Mutating a nanobody against a Novosphingobium DUF3617 family protein

Target, the DUF3617 family protein: MFFPLFLALAAPAAEVVPEDRMRLEGRCTYNQEVLKHRDDTVLAQCDAVALDDRENDTASIAFDLRSWDVTMLRFQGKMTGPDTMTVRQLTLRNGTRDEATGSCRIFRVEGRVSVVSCLATIRGRAYAANIDVSHNQN

Starting binder, a 117-residue nanobody: QVQLVESGGGLVQSGDSLRLSCTASGRTIDNFRMGWYRQAPGKRRELVADIIKSYFIMYADSVKGRFTISRDNTKDTVYLQMNSLKPEDTAVYYCNADDLKTGVNYWGKGTQVTVSS

Backbone model:
């Protein structure tokens, strides 16, 4: 269960209270076939992913570039299967949030997350993130 | 209303190949994220491969280099070519379709793959 810390501890009356979330480190990677589509698909750079599967049926998968302290893409929607999220909303690096359609899937090896793969579109433009998780690499 | 029908399973020997097919009826699959899952007896169902559009393809690490997913939207069919099969690949294989516009998810009934030594 995950909850991204969102914002503005400086907000006057409200604190953002983070809930449990899983944050995994890795590297966004794309095979050559995917790279051929960079003219019509935005491929995010990333070195971390935050999974937030709240029990109120809201789920969020955010791809971060920690060296720049920025969320590159945040996919939000609902879990519709055991490792599948249907995307309804996408937040871009500049904070723009818009209705989107797409899907995220979580690959596991022996129960541990090994890949998180998302793609969604806003008005015909595709945005993708694929992180290979560097879990316990030593 | 979408129905998914898998075919191509069977009993084979280690090292053999099989090609699974999953054909959709009721709607075209152009706007679907398609995937193959498998479940061995006593184990959790796991994602094997998926494909969005014709090019955004992912595989589980255990099958990379041996399995290939592809789709033919003119036949509303997705394929899983399985090469160099191992006894560990023995499972019921399920086709899954996720309608990207509506969020509705569809499952096939599965096809058995059994790989003997």
């Amino acid at each position: 269960m995950f909850f991204p810390l969102f914002l503005a501890l400086a907000a006057p009356a409200a604190e953002v209270v983070p809930e449990d979330r899983m944050r995994l480190e890795g590297r966004c990677t794309y095979n050559q076939e995917v790279l051929k589509h960079r003219d019509d698909t935005v491929l995010a750079q990333c070195d971390a992913v935050a999974l937030d599967d709240r029990e109120n049926d809201t789920a969020s998968i955010a791809f971060d570039l920690r060296s720049w302290d920025v969320t590159m893409l945040r996919f939000q929607g609902k879990m519709t299967g055991p490792d599948t999220m249907t995307v309804r909303q996408l937040t871009l690096r500049n904070g723009t949030r818009d209705e989107a359609t797409g899907s995220c899937r979580i690959f596991r090896v022996e129960g541990r997350v090994s890949v998180v793969s998302c793609l969604a579109t806003i008005r015909g433009r595709a945005y993708a993130a694929n992180i290979d998780v560097s879990h316990n690499q030593n | 209303q979408v129905q998914l029908v898998e075919s191509g399973g069977g009993l084979v020997q280690s090292g053999d190949s099989l090609r699974l097919s999953c054909t959709a009826s009721g709607r075209t699959i152009d706007n679907f994220r398609m995937g193959w899952y498998r479940q061995a007896p006593g184990k959790r169902r796991e994602l094997v491969a998926d494909i969005i559009k014709s090019y955004f393809i992912m595989y589980a690490d255990s099958v990379k280099g041996r399995f290939t997913i592809s789709r033919d939207n003119t036949k509303d069919t997705v394929y899983l070519q399985m090469n160099s099969l191992k006894p560990e690949d023995t499972a019921v294989y399920y086709c899954n379709a996720d309608d990207l516009k509506t969020g509705v998810n569809y499952w096939g009934k599965g096809t058995q793959v059994t790989v003997s030594s």

The site is a face of β-strands with a helical stretch beside it. At the start, the binder's CDR2 lies against target V34, H37, T41 and L119, while CDR3 reaches target R88, G102 and S103. Binder R33, L47, D50 and N96 gather around target R105. Numbering is sequential along each chain and follows no antibody scheme. Every structure and effect described here is predicted by computation, not measured.

1. The first candidate combines Y55->D and F56->M, and its predicted affinity trails that of the starting design. Binder Y55 rests against target V34 and H37 and hydrogen bonds to T41, while binder F56 meets target V34, L119 and A128. The mutant cannot be placed reliably on the target. Losing both rings probably costs packing, though the two effects cannot be separated.

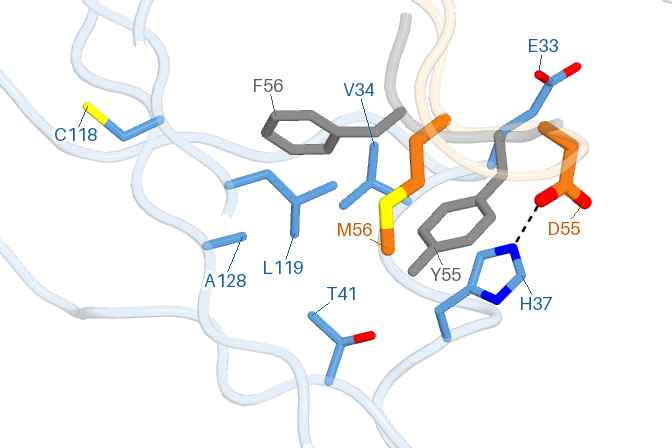
Y55->D and F56->M near target V34, H37, T41 and L119, with old side chains in gray, new ones in orange and target residues in blue. Here and below, any dashes link polar atoms that lie close in one sampled model; the text follows the consensus of the predictions, so the two can differ.

2. The I52->N, Y59->K and G103->R variant loses predicted affinity. Binder I52 sits against target L119, whereas binder Y59 only grazes target F107, and binder G103 skims target T80, T86 and R88. The new arrangement is uncertain, so the contacts do not say which mutation is responsible.

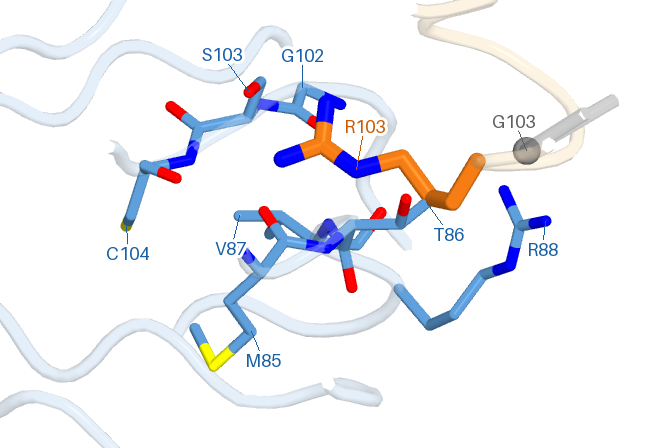
G103->R, overlaid on the earlier design's pose, near target T86, R88 and S103.

3. Next is Y55->I, whose modelled binding is weaker than that of the best design so far, still the starting one. No dependable binding mode emerges. Isoleucine cannot make tyrosine's hydrogen bond to target T41 or offer a flat ring to target V34 and H37, which suggests that hydrophobicity alone is insufficient here.

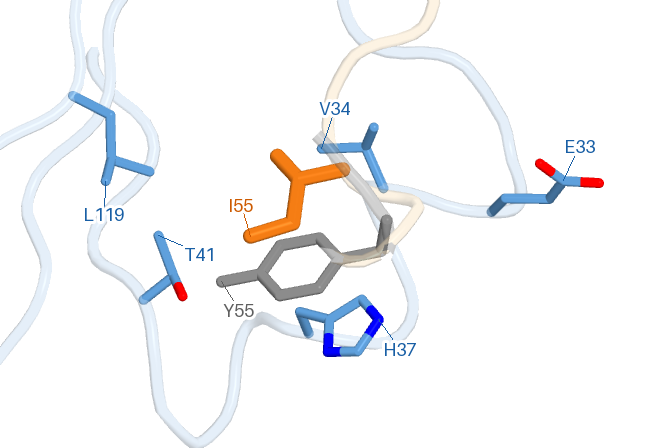
Y55->I beside target V34, H37 and T41.

4. Taken alone, I57->R is expected to tighten binding. Binder I57 hardly reaches target N31, but arginine forms a salt bridge with target E33. That pairing apparently outweighs the loss of binder R33's hydrogen bond to the target S117 side chain and of binder Y55's packing with target V34. R57 is carried forward.

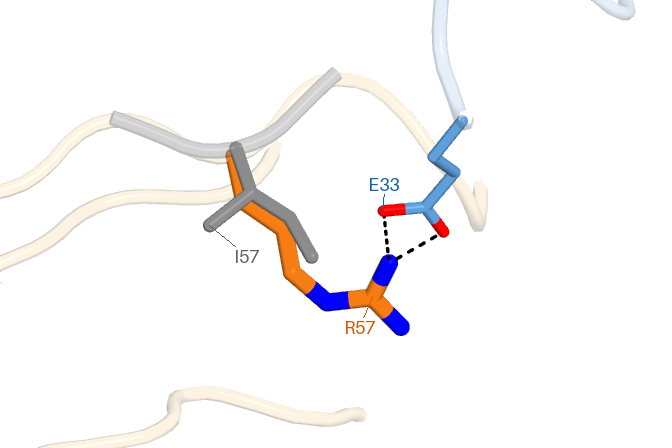
I57->R beside target E33.

5. With Y55->W and K101->L in place, the binder is predicted to outbind the best design so far by a wide margin. Tryptophan gives up the hydrogen bond to target T41 but extends the packing from target E33 and H37 to V34, T41 and L119. Binder residue 101 only brushes target R88 in either form. The broad indole is the likelier source of the gain, although this candidate does not isolate it. Both mutations are kept.

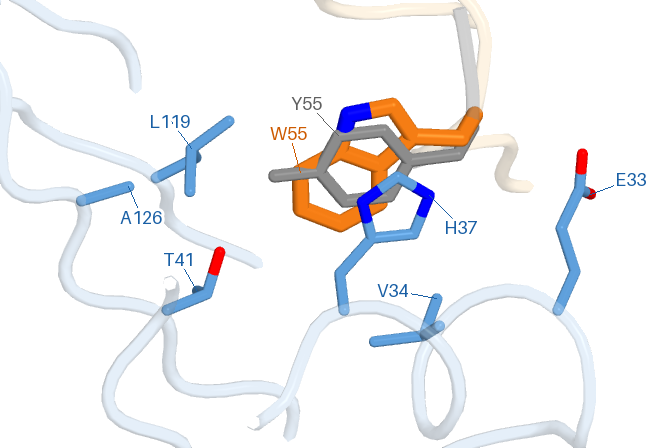
Y55->W among target E33, V34, H37, T41 and L119.

6. The predicted affinity conferred by W55->V, R57->I and M58->R falls far below that of the best design so far. The mutations remove the indole, the charge that pairs with target E33, and a methionine lying against target F107, S117 and N130. With no reliable placement for the variant, the loss cannot be apportioned.

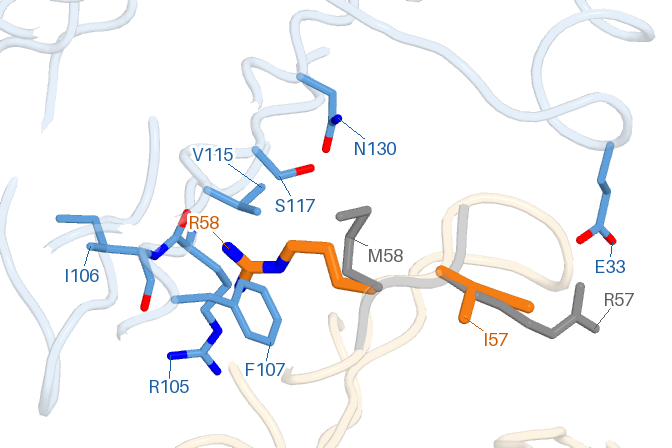
R57->I and M58->R, overlaid on the earlier design's pose, near target E33, F107, S117 and N130.

7. The D98->L variant loses computed affinity and is set aside. The aspartate makes only glancing contact with target T80, T84 and S103, and leucine settles against T84. Elsewhere, binder K64 gains a salt bridge with target D132, but binder K53 and F56 lose their packing with target L119 and C118, respectively. These mixed changes do not clearly explain the result.

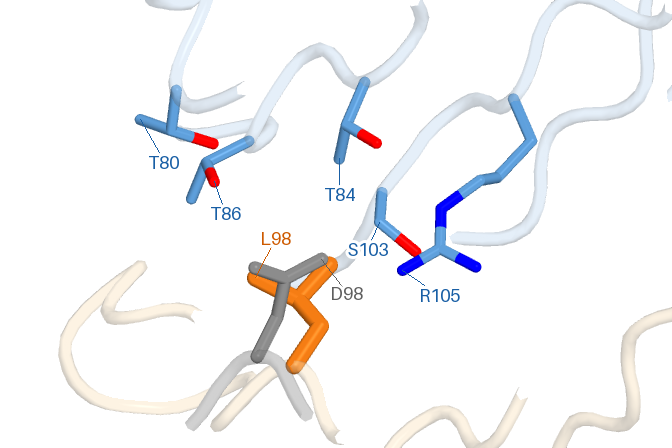
D98->L near target T80, T84, T86 and S103.

8. For M58->T, modelled binding is stronger than that of the best design so far. Threonine lets go of target N130, stays against F107 and S117, and adds a hydrogen bond to S117. Binder R33 also gains hydrogen bonds to target S103 and S117. A hydroxyl seems well suited to this partly polar patch, and T58 is retained.

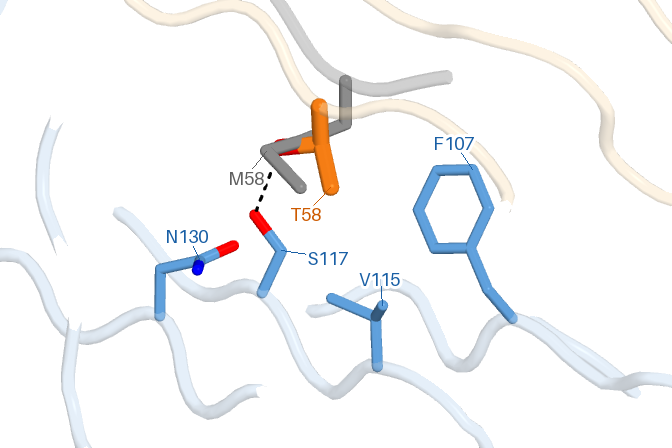
M58->T beside target F107, S117 and N130.

9. Taken together, R33->S, R57->A and D98->L are expected to give tighter binding, and all three are carried forward. Binder R33 hydrogen bonds to target S103 and S117 but holds a positive charge close to target R105. Serine gives up those bonds and hydrogen bonds to R105 instead, as binder Y37 now does too. Binder A57 forfeits the salt bridge with target E33, while binder L98 lies against target T84 and T86. Relief of charge repulsion is a plausible explanation, but no mutation is isolated. Since D98->L alone is unfavorable in candidate 7, its effect either depends on context or is outweighed here.

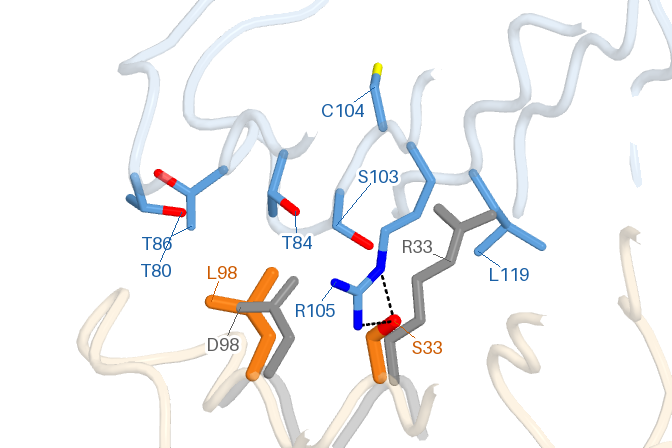
R33->S and D98->L near target T84, T86, S103 and R105.

10. With W55->N, F56->Y and L101->Q in place, the binder is predicted to fall far short of the best design so far, and its position is unresolved. Asparagine probably cannot cover the indole's footprint, and tyrosine brings a hydroxyl to the largely nonpolar patch of target V34, C118, L119 and A128. Binder L101 bonds to target R88 through its backbone, which glutamine could in principle also do.

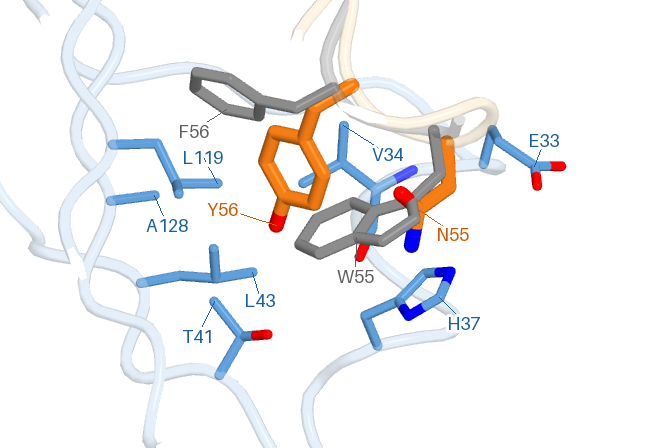
W55->N and F56->Y, overlaid on the earlier design's pose, near target V34, H37, L119 and A128.

11. The computed affinity conferred by W55->V trails far behind that of the best design so far. Where tryptophan spans target E33, V34, H37, T41 and L119, valine holds only H37, and neighboring binder F56 loses its packing with target C118. This single mutation shows how heavily the prediction depends on W55, probably because the indole bridges helix and strand.

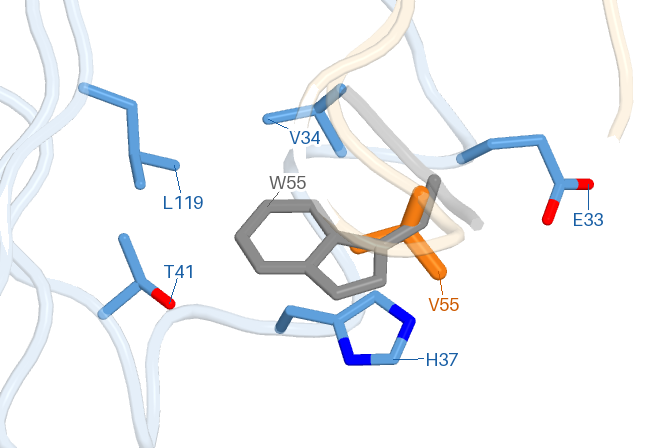
W55->V among target E33, V34, H37, T41 and L119.

12. The T58->Y variant keeps about the same predicted affinity, so T58 stays. Tyrosine still lies against target F107 and S117 and also reaches V34 and N130. It trades the hydrogen bond to target S117 for one to the backbone of target N31. The position seems to accept either a small or a large side chain that both packs and hydrogen bonds.

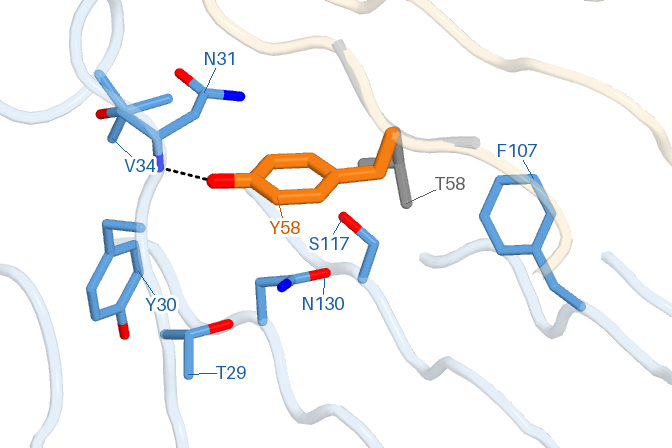
T58->Y near target N31, V34, F107, S117 and N130.

13. In the case of Y59->I, modelled binding is on par with that of the best design so far, and the mutation is not adopted. Both side chains merely graze target F107, so little seems at stake locally. Binder A60 gains packing with target F107, while binder K64 loses its salt bridge with target D132.

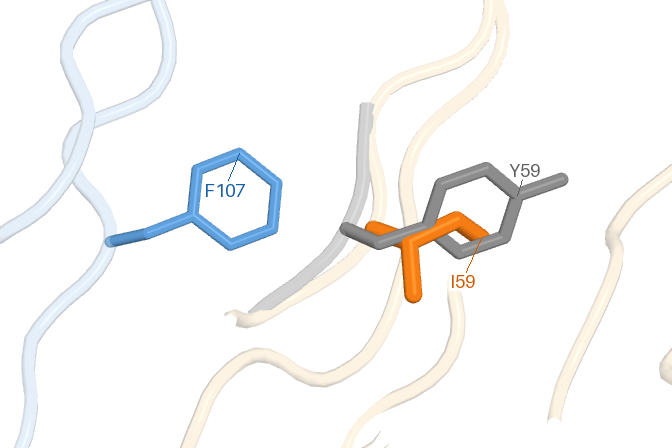
Y59->I beside target F107.

14. As a set, D50->E, W55->H and T58->F are expected to weaken binding greatly. They lengthen the side chain that pairs with target R105, shrink the ring against the target helix, and remove the hydroxyl that bonds to target S117. Any of these could contribute, and the modelled complex is too uncertain to distinguish them.

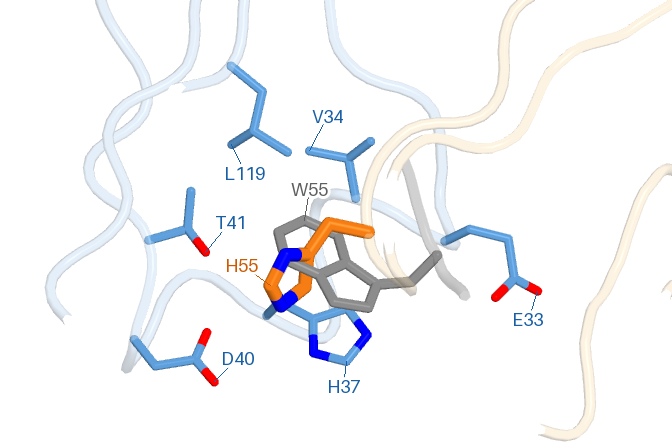
W55->H near target E33, V34, H37, T41 and L119.

15. With S33->N in place, the binder roughly matches the best design so far in predicted affinity, and S33 remains. Asparagine preserves the backbone hydrogen bond to target R105, while its side chain bonds to target S103 instead of R105. Both residues are neutral and polar, consistent with a benefit from avoiding positive charge here.

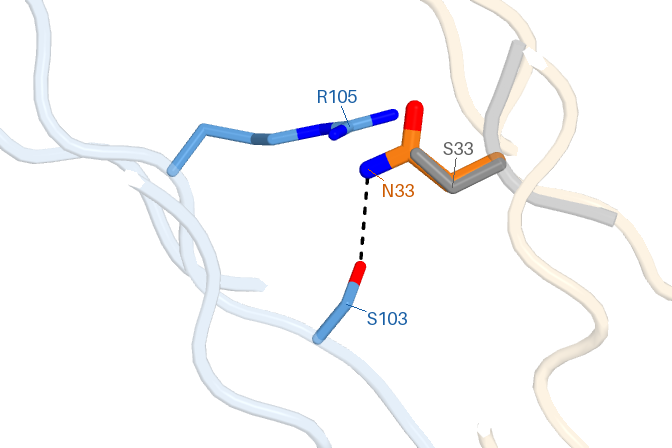
S33->N beside target S103 and R105.

16. The predicted affinity conferred by binder N105->Y about equals that of the best design so far, which stays unchanged. Asparagine hydrogen bonds to target T80, whereas tyrosine rests on target T80 and T84 and bonds to T84 and R105. The gains may be offset as binder L98 loses its packing with target T84 and T86, and binder S33 its backbone bond to target R105.

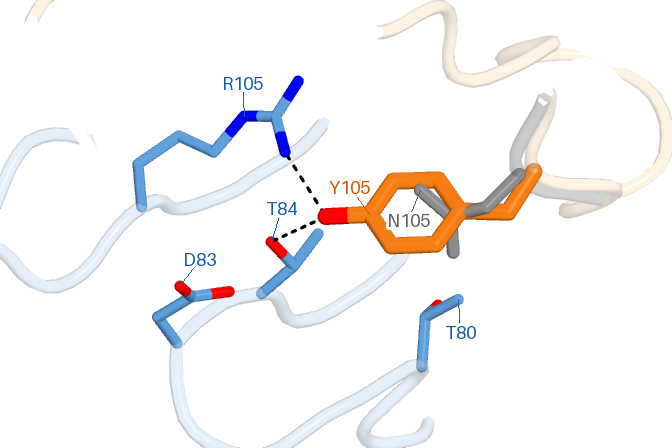
Binder N105->Y near target T80, D83, T84 and R105.

17. The Y59->K variant keeps roughly the same computed affinity and is not taken up. Lysine, like tyrosine, only skims target F107 and V115. This tolerance hints that the loss in candidate 2 comes from I52->N or G103->R, although the surrounding sequence differs.

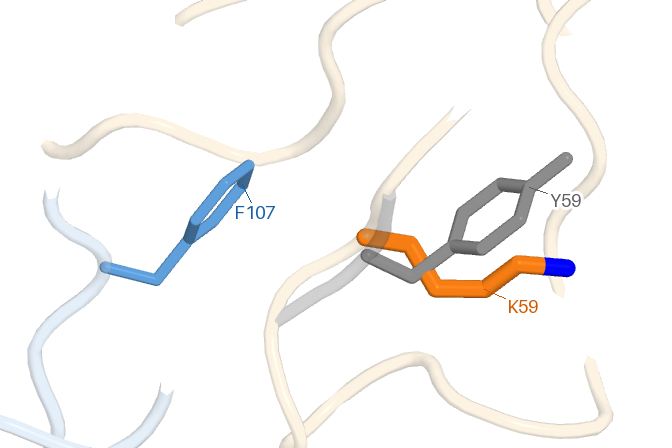
Y59->K beside target F107.

The best design overall is candidate 9, which differs from the start by R33->S, Y55->W, I57->A, M58->T, D98->L and K101->L. Its interface is modelled with confidence, and its predicted binding is far stronger than the starting design's.

Final sequence: QVQLVESGGGLVQSGDSLRLSCTASGRTIDNFSMGWYRQAPGKRRELVADIIKSWFATYADSVKGRFTISRDNTKDTVYLQMNSLKPEDTAVYYCNALDLLTGVNYWGKGTQVTVSS

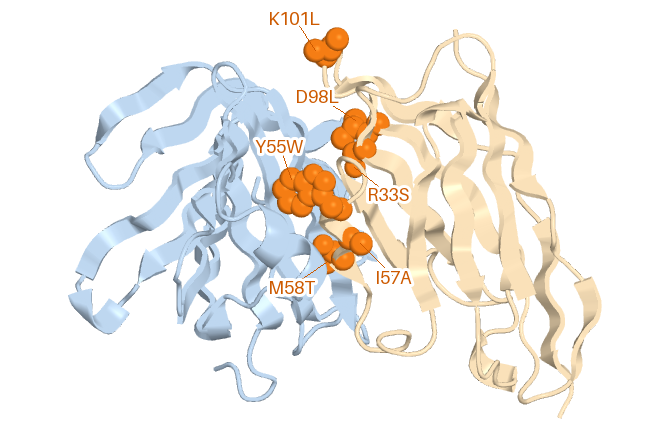
The whole final complex, with the target in pale blue, the binder in pale orange and side chains that differ from the start as orange spheres.

Against this target, the predictions most clearly favor a broad aromatic side chain at binder position 55, with tryptophan reaching from the target helix to L119. Binder F56 and I52 extend that nonpolar contact, though neither is mutated alone. At binder position 58, they favor packing against target F107 and S117 combined with a hydrogen bond, which threonine and tyrosine both supply.

Around target R105, the favored arrangement is a neutral polar residue at binder position 33, a salt bridge from binder D50, and hydrogen bonds from binder Y37 and N96. In CDR3, the backbone of L100 and L101 holds target R88, and binder position 105 accepts asparagine or tyrosine. Arginine at binder position 57 can help by pairing with target E33 but is dispensable, and binder position 59 tolerates varied side chains.

The predictions argue against small or aliphatic residues at binder position 55 and, less certainly, against positive charge beside target R105. They support leucine at binder position 98 only in the company of S33 and A57.